A loop leucine, with both its side chain and its backbone within a binder's reach, marks this site on a BLUF domain-containing protein from Caulobacteraceae. Beside it runs a helix whose surface passes from small and nonpolar residues to a glutamate and a cluster of arginines.

Target sequence: MLYRVVFVSEMIGGANNTTQSLAEILGASERNNRRDEIGSAMLFHEGEAAQVIEGARADLDRLMSRLWKDPRHHNIRVLDDRPVMQRRMREPARLCALSDRQAADILRGRRLSDLSSAGLEKLLSCEHVRMAA

The starting design is a 67-residue minibinder that lays a four-stranded sheet across this surface.

Starting sequence: MKYKIPIDPKNIESEQPYEFKGEKLVFVAYRAKDKKGRWHYVVAAIDEKTGDLKIEASYYNDDDPNQ

Folding the sequences together gives this model.
């Protein structure tokens, strides 16, 4: 049974070291999620992370348990957790980005944690972000 | 894309463009051998325009990527 989880969290990190933090997070996510056949997409904005993950129940539960113990992730909030019939997150760690203009147009001063799960899932599809180019 | 660090294209797992603080980067996840023949899993943040390595994170990986 395939599940999809949408969650947000607060990330701890210095402003000058954020690229290194992204590389470390991506490296762990790529390796672990590829091994466990977890698909994921993530978006980082102004100290927050929004993620969608897809996979088998036991594998997603293990991943979430690791995240709750990770000192870099604060205030993890699960916005949606449901069974799904078709895989949509095929990459182990897809990075999504918002340009400054996209962030202004879409977020309008709100944080990622202010959006609904449906809004976050749209952002994490990465399609709307690429269309602005 | 041509990178200034030696990455074997056969060992690339992903290449993801990403803009951060006005910098256009590519995060390249790949596997590489060290001098002792041990495989490492590497994520490199590379300047998209110049090919220069900005940041690298690496891990030991005992598994052969061609298992």
């Amino acid at each position: 049974m395939l599940y999809r989880v949408v969650f947000v969290s607060e990330m701890i990190g210095g402003a000058n070291n954020t690229t290194q933090s992204l590389a470390e997070i991506l490296g762990a996510s790529e390796r672990n999620n590829r091994r466990d056949e977890i698909g994921s997409a993530m978006l980082f904005h102004e100290g927050e992370a929004a993620q969608v993950i897809e996979g088998a129940r036991a594998d997603l539960d293990r991943l979430m348990s690791r995240l709750w113990k990770d000192p870099r992730h604060h205030n993890i909030r699960v916005l949606d957790d449901r069974p799904v019939m078709q895989r949509r997150m095929r990459e182990p760690a897809r990075l999504c980005a918002l340009s400054d203009r996209q962030a202004a147009d879409i977020l309008r001063g709100r944080r990622l944690s202010d959006l609904s799960s449906a809004g976050l899932e749209k952002l994490l599809s990465c399609e709307h972000v690429r269309m602005a180019a | 894309m041509k990178y200034k660090i030696p990455i074997d294209p056969k060992n690339i797992e992903s290449e993801q463009p990403y803009e951060f603080k006005g910098e256009k980067l590519v995060f390249v996840a790949y596997r590489a051998k060290d001098k002792k023949g041990r495989w490492h899993y590497v994520v490199a943040a590379i300047d998209e325009k110049t090919g220069d390595l900005k940041i690298e994170a690496s891990y030991y990986n005992d598994d052969d990527p061609n298992q």

All structures here are computed, and every verdict on binding comes from a prediction about the interface, not a measurement. Each candidate is made from the incumbent, the best design so far, and compared with it. Residues belong to the binder unless identified as the target's.

## Candidate 1: positions 16 and 41

With Q16->K and Y41->D, predicted affinity is lower. In the incumbent, Q16 on the first strand hydrogen-bonds to the backbone of target A93 and L95, while Y41 on the third bonds to target E30. The candidate has no reliable pose. Aspartate may repel that glutamate, but either mutation could be responsible.

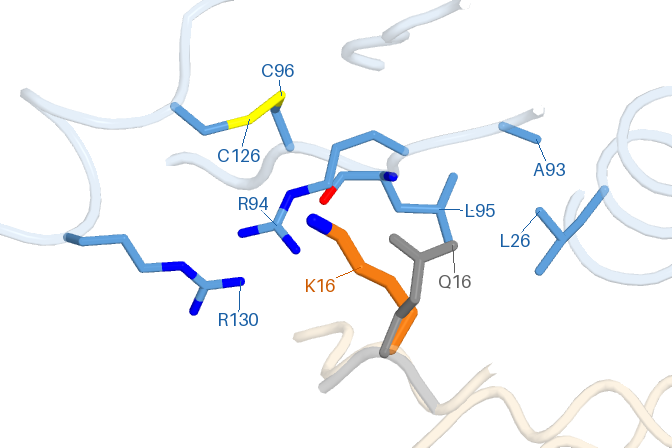
Q16->K laid onto the incumbent's pose near target A93, R94 and L95, with the old side chain gray, the new one orange and target residues blue. The close-ups each come from a single predicted structure, whose polar contacts are dashed; some don't hold up in repeat predictions, and the text doesn't count them.

## Candidate 2: positions 43 and 59

V43->I with Y59->S leaves predicted affinity about the same, and neither is kept. Isoleucine covers target A23, L26 and G27 from the third strand, as valine does. On the fourth strand, serine gives up tyrosine's hydrogen bond to the backbone of target E24 and only grazes target R31. New contacts from F20 and K21 to target N17 may compensate.

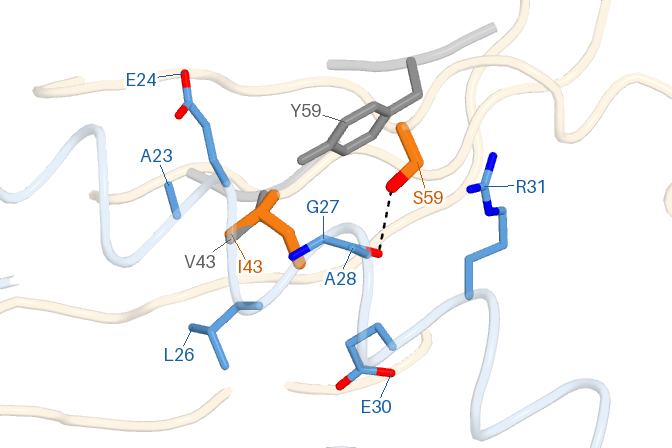
V43->I and Y59->S beside target A23, E24, L26, G27 and R31.

## Candidate 3: positions 16 and 59

Q16->L and Y59->Q together are expected to reduce affinity. No dependable placement emerges, but leucine's side chain cannot make glutamine's hydrogen bonds to the target loop. Since candidate 2 tolerates losing Y59, position 16 is the likelier cause.

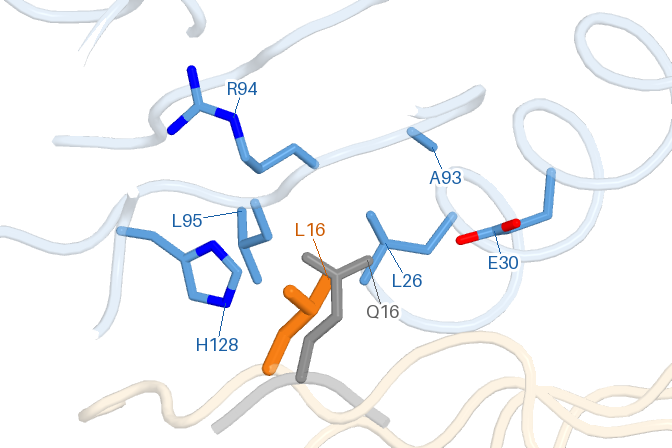
Q16->L near target A93, R94 and L95.

## Candidate 4: positions 16 and 18

Pairing Q16->K with Y18->F lowers predicted affinity. Y18, on the first strand, lies against target L22, L95 and A97, and phenylalanine preserves its ring. The new contacts are uncertain, but suspicion falls on lysine, which cannot accept a hydrogen bond as glutamine can.

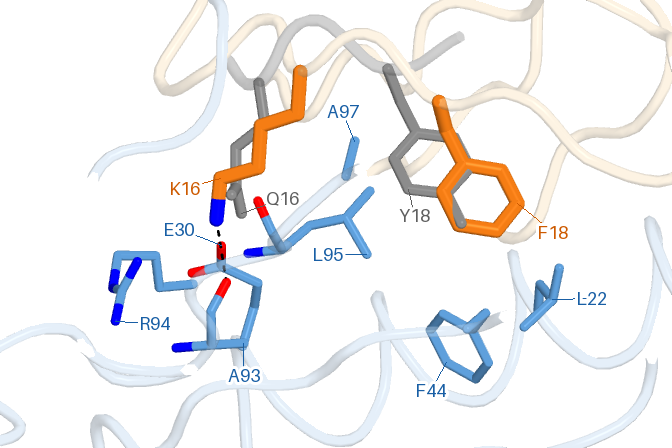
Q16->K and Y18->F with target L22, A93, L95 and A97.

## Candidate 5: positions 41 and 43

For Y41->K with V43->L, predicted affinity is lower. The original residues span the target helix from A23 to R31, and their replacements cannot be placed with confidence. Lysine may be repelled by target R31, or leucine may fit valine's space poorly; the pair does not separate these effects.

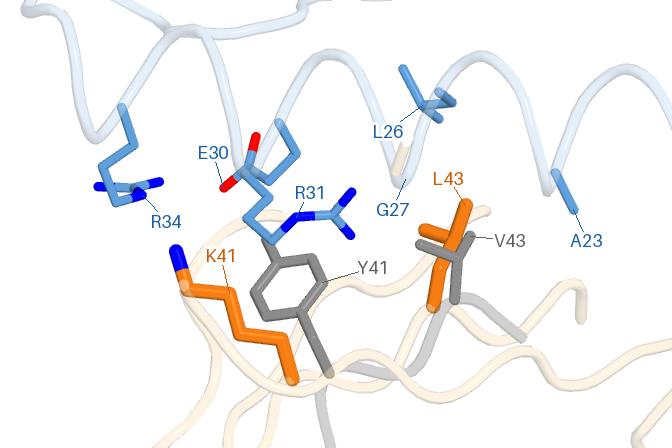
Y41->K and V43->L facing target A23, L26, G27, E30 and R31.

## Candidate 6: position 25

L25->F makes no appreciable difference to predicted affinity and is not retained. The ring turns a glancing second-strand contact with target T19 into a fuller one, and Y59 settles against target E24. Added contact alone is evidently not enough.

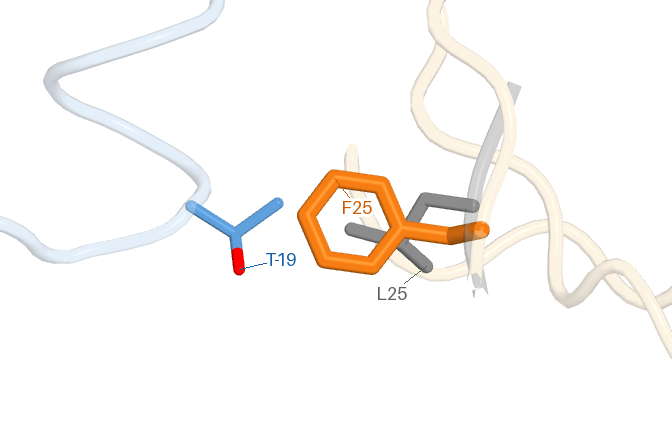
L25->F next to target T19.

## Candidate 7: position 27

F27->N is expected to reduce affinity. From the second strand, F27 covers the nonpolar patch of target L22, A23, L26 and L95, where helix meets loop. The candidate yields no trustworthy pose, plausibly because a small polar amide cannot bury that patch.

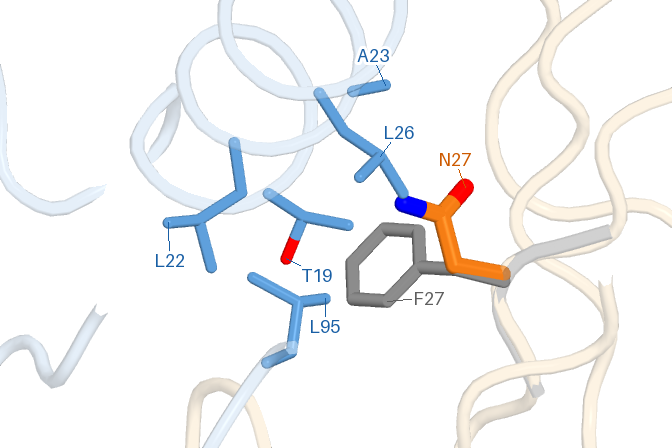
F27->N laid onto the incumbent's pose, among target L22, A23, L26 and L95.

## Candidate 8: positions 21 and 27

Predicted affinity falls with K21->R and F27->I. K21, in a loop, only brushes target A15, N16 and T18, so the well-embedded F27 is the stronger suspect. The new arrangement is unresolved, but isoleucine may lack the ring's reach despite being nonpolar.

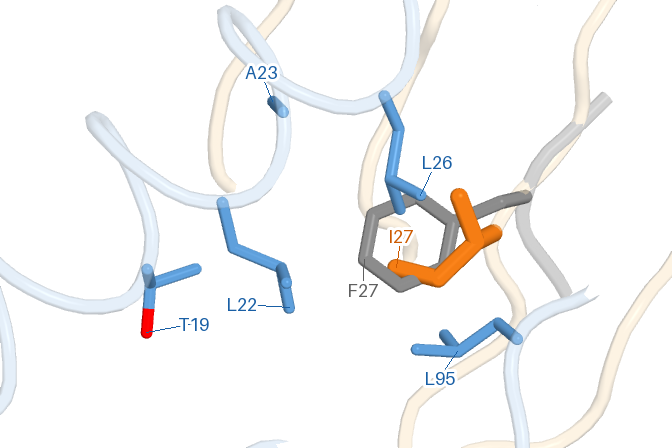
F27->I amid target L22, A23, L26 and L95.

## Candidate 9: position 16

Q16->E alone gives lower predicted affinity. Glutamate has nearly glutamine's shape, but it adds a charge and cannot donate a hydrogen bond to a backbone carbonyl. Although no reliable pose shows this, the result suggests that the backbone at target A93 and L95 needs the amide.

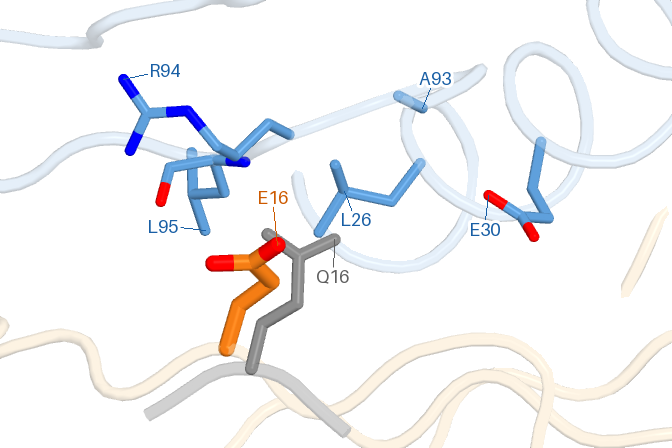
Q16->E beside target A93, R94 and L95.

## Candidate 10: position 17

P17->Y leaves predicted affinity essentially level. Proline has no consistent target partner here, whereas tyrosine reaches from the first strand to target R130. That contact seems to add little, and the starting design remains the incumbent.

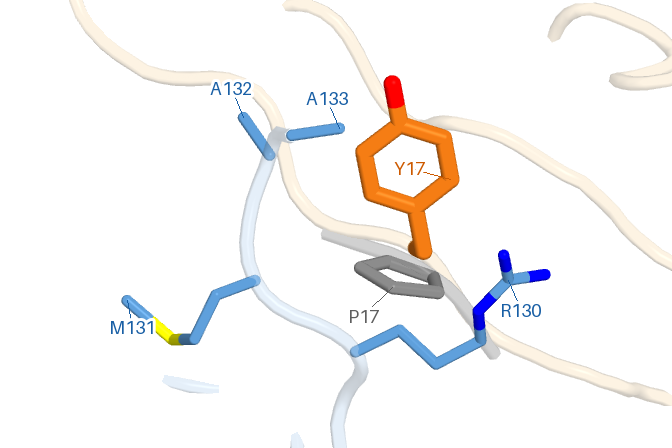
P17->Y near target R130 and M131.

## Candidate 11: position 41

Y41->T is expected to enhance affinity, and this candidate becomes the incumbent. Tyrosine hydrogen-bonds to target E30 and leans on target R31, while threonine only skims target G27 and R31. Y59 also loses its bond to the backbone of target E24. These losses do not explain the gain, though a smaller residue may let the sheet sit more comfortably.

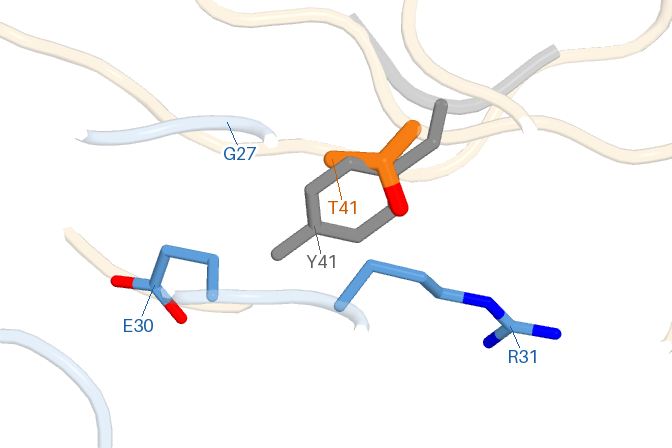
Y41->T opposite target G27, E30 and R31.

## Candidate 12: position 20

Predicted affinity is higher with F20->L, which is carried forward. Phenylalanine on the first strand meets target T18, and leucine reaches target T19 as well. Y59 regains its bond to target E24 while losing contact with target R31. A slimmer, more flexible side chain may suit the start of the helix.

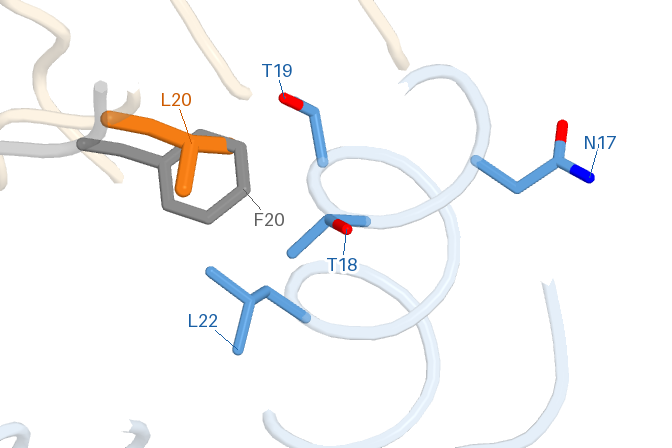
F20->L with target N17, T18, T19 and L22.

## Candidate 13: position 43

V43->W is expected to reduce affinity sharply. Valine fits against target A23, L26 and G27, where the small alanine and glycine allow a close approach. Tryptophan gives no credible pose, probably because its bulk holds the sheet off the helix.

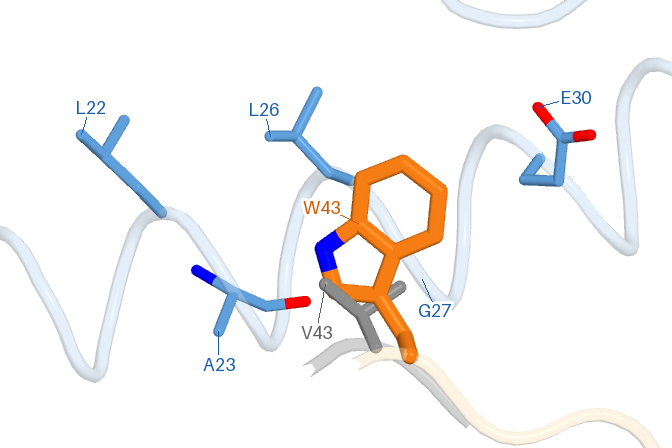
V43->W against target A23, L26 and G27.

## Candidate 14: positions 55 and 60

With I55->A and Y60->L, both on the fourth strand, predicted affinity is much higher, and both join the incumbent. Alanine keeps isoleucine's contacts with target T19 and Q20, and position 60 keeps its backbone hydrogen bond to target R31. Elsewhere, the E56 backbone gains a bond to target Q20, L20 reaches target L22, and Y59 returns to target R31. Trimming position 55 may let the strand draw closer, but neither mutation is tested alone.

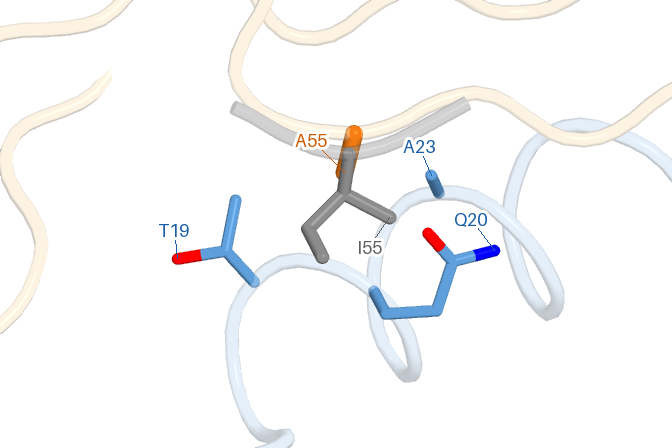
I55->A beside target T19, Q20 and A23.

## Candidate 15: position 20

L20->Q holds predicted affinity roughly steady, so leucine stays. Glutamine exchanges leucine's contacts with target T18, T19 and L22 for a hydrogen bond to that same T19. This partly polar edge appears to accept either kind of interaction.

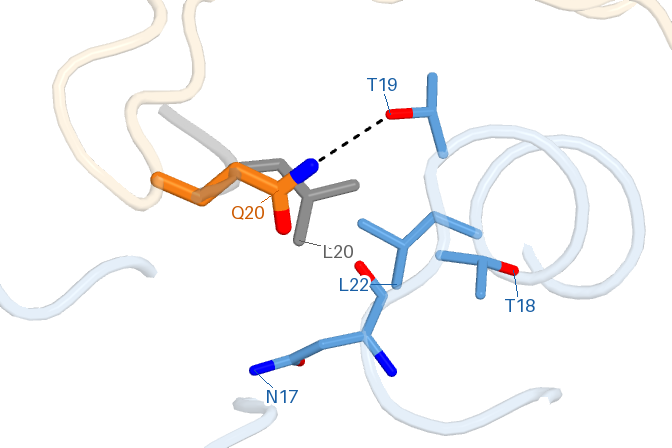
L20->Q near target T18, T19 and L22.

## Candidate 16: positions 13 and 63

E13->L and D63->Y raise predicted affinity and are both adopted. On the first strand, E13 forms a salt bridge with target R34 but sits near the like charge of target E30. Leucine still touches the arginine and avoids that repulsion. In a loop, D63 has no lasting partner, whereas tyrosine rests against target R35. D62 also gains a salt bridge to target R35, and K21 meets target N17. Either mutation, or both, may supply the benefit.

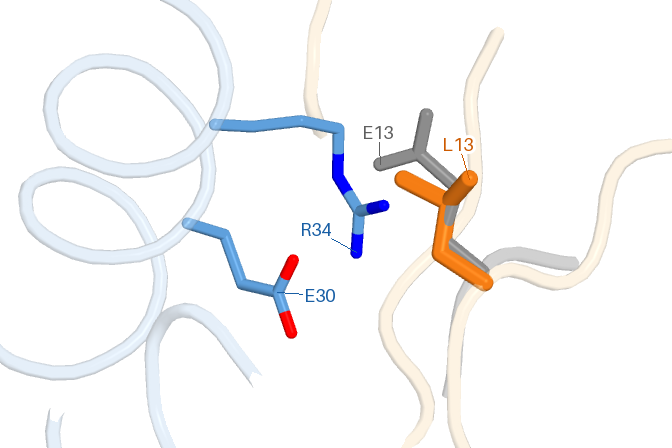
E13->L with target E30 and R34.

## Candidate 17: positions 18 and 27

Y18->E with F27->V is expected to reduce affinity. Both new residues still touch target L22 and L95, but position 18 loses target A97, and position 27 loses target A23 and L26. Contacts made by K21, L25 and Y63 also lapse, and E19 approaches the like-charged target D100. Poorer coverage of the nonpolar patch, now with a charge against it, is a likely cause.

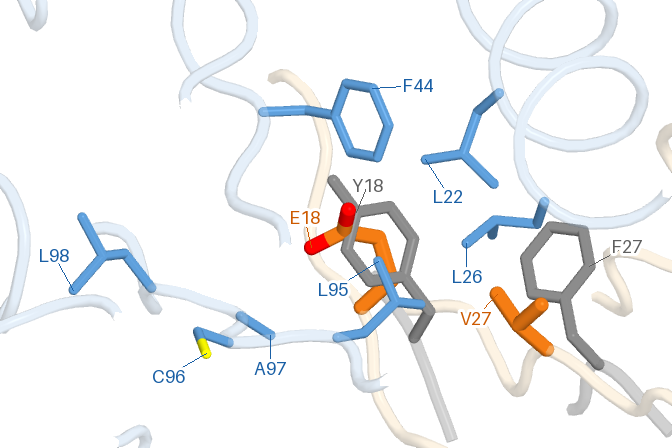
Y18->E and F27->V around target L22, L26, L95 and A97.

## Candidate 18: positions 41 and 63

T41->Q and Y63->D give lower predicted affinity, so the incumbent stands. T41 by now contacts target E30 and R31, and glutamine keeps only the latter. Aspartate forfeits tyrosine's contact with target R35. Meanwhile V43 gains target E30 and A57 loses target A23. The result fits a useful role for Y63, without isolating it.

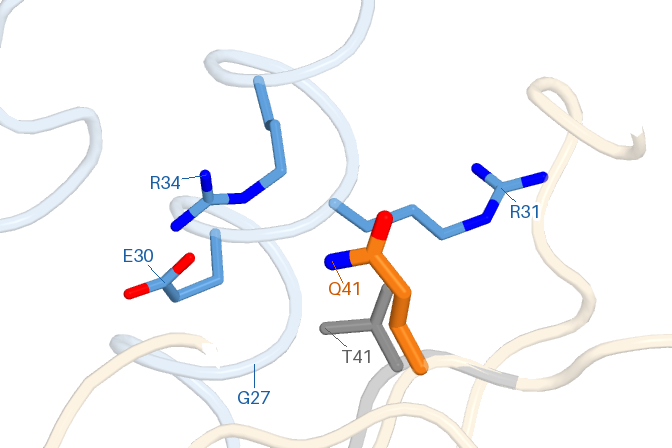
T41->Q facing target G27, E30, R31 and R34.

## The best design

Candidate 16 is the best overall, with much higher predicted affinity than the start and a confidently modelled interface. It carries E13->L, F20->L, Y41->T, I55->A, Y60->L and D63->Y.

Final sequence: MKYKIPIDPKNILSEQPYELKGEKLVFVAYRAKDKKGRWHTVVAAIDEKTGDLKAEASYLNDYDPNQ

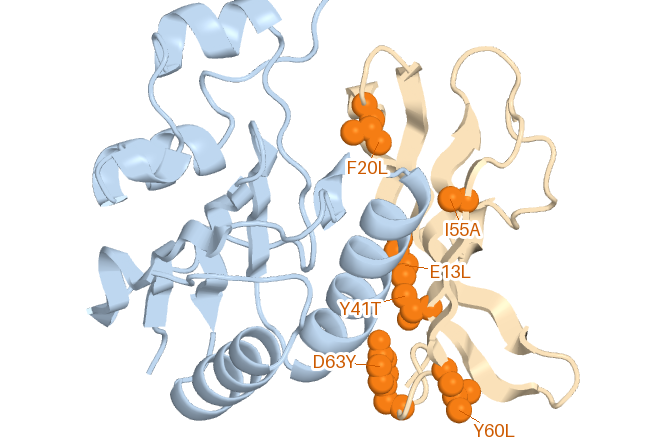
The final complex, with the target pale blue, the binder pale orange and side chains that differ from the start as orange spheres.

## What this target wants

The predictions favor a neutral amide at binder position 16, bonded to the backbone of target A93 and L95, and an aromatic ring at 27 over target L22, A23, L26 and L95. Y18 extends that cover, though it is never changed alone. Every candidate that replaces Q16 or F27 has lower predicted affinity.

Along the target helix, they favor compact side chains: threonine over tyrosine at 41, valine or isoleucine at 43, and alanine at 55, tested only alongside L60. At 20, leucine is preferred to phenylalanine, and glutamine does about as well as leucine. Near target R34 and R35, the pair L13 and Y63 is preferred to the original acids, so a nearby arginine is not reason enough to place a negative charge.

The predictions argue against charge at 16, a small or polar residue at 27 and, most strongly, tryptophan's bulk at 43.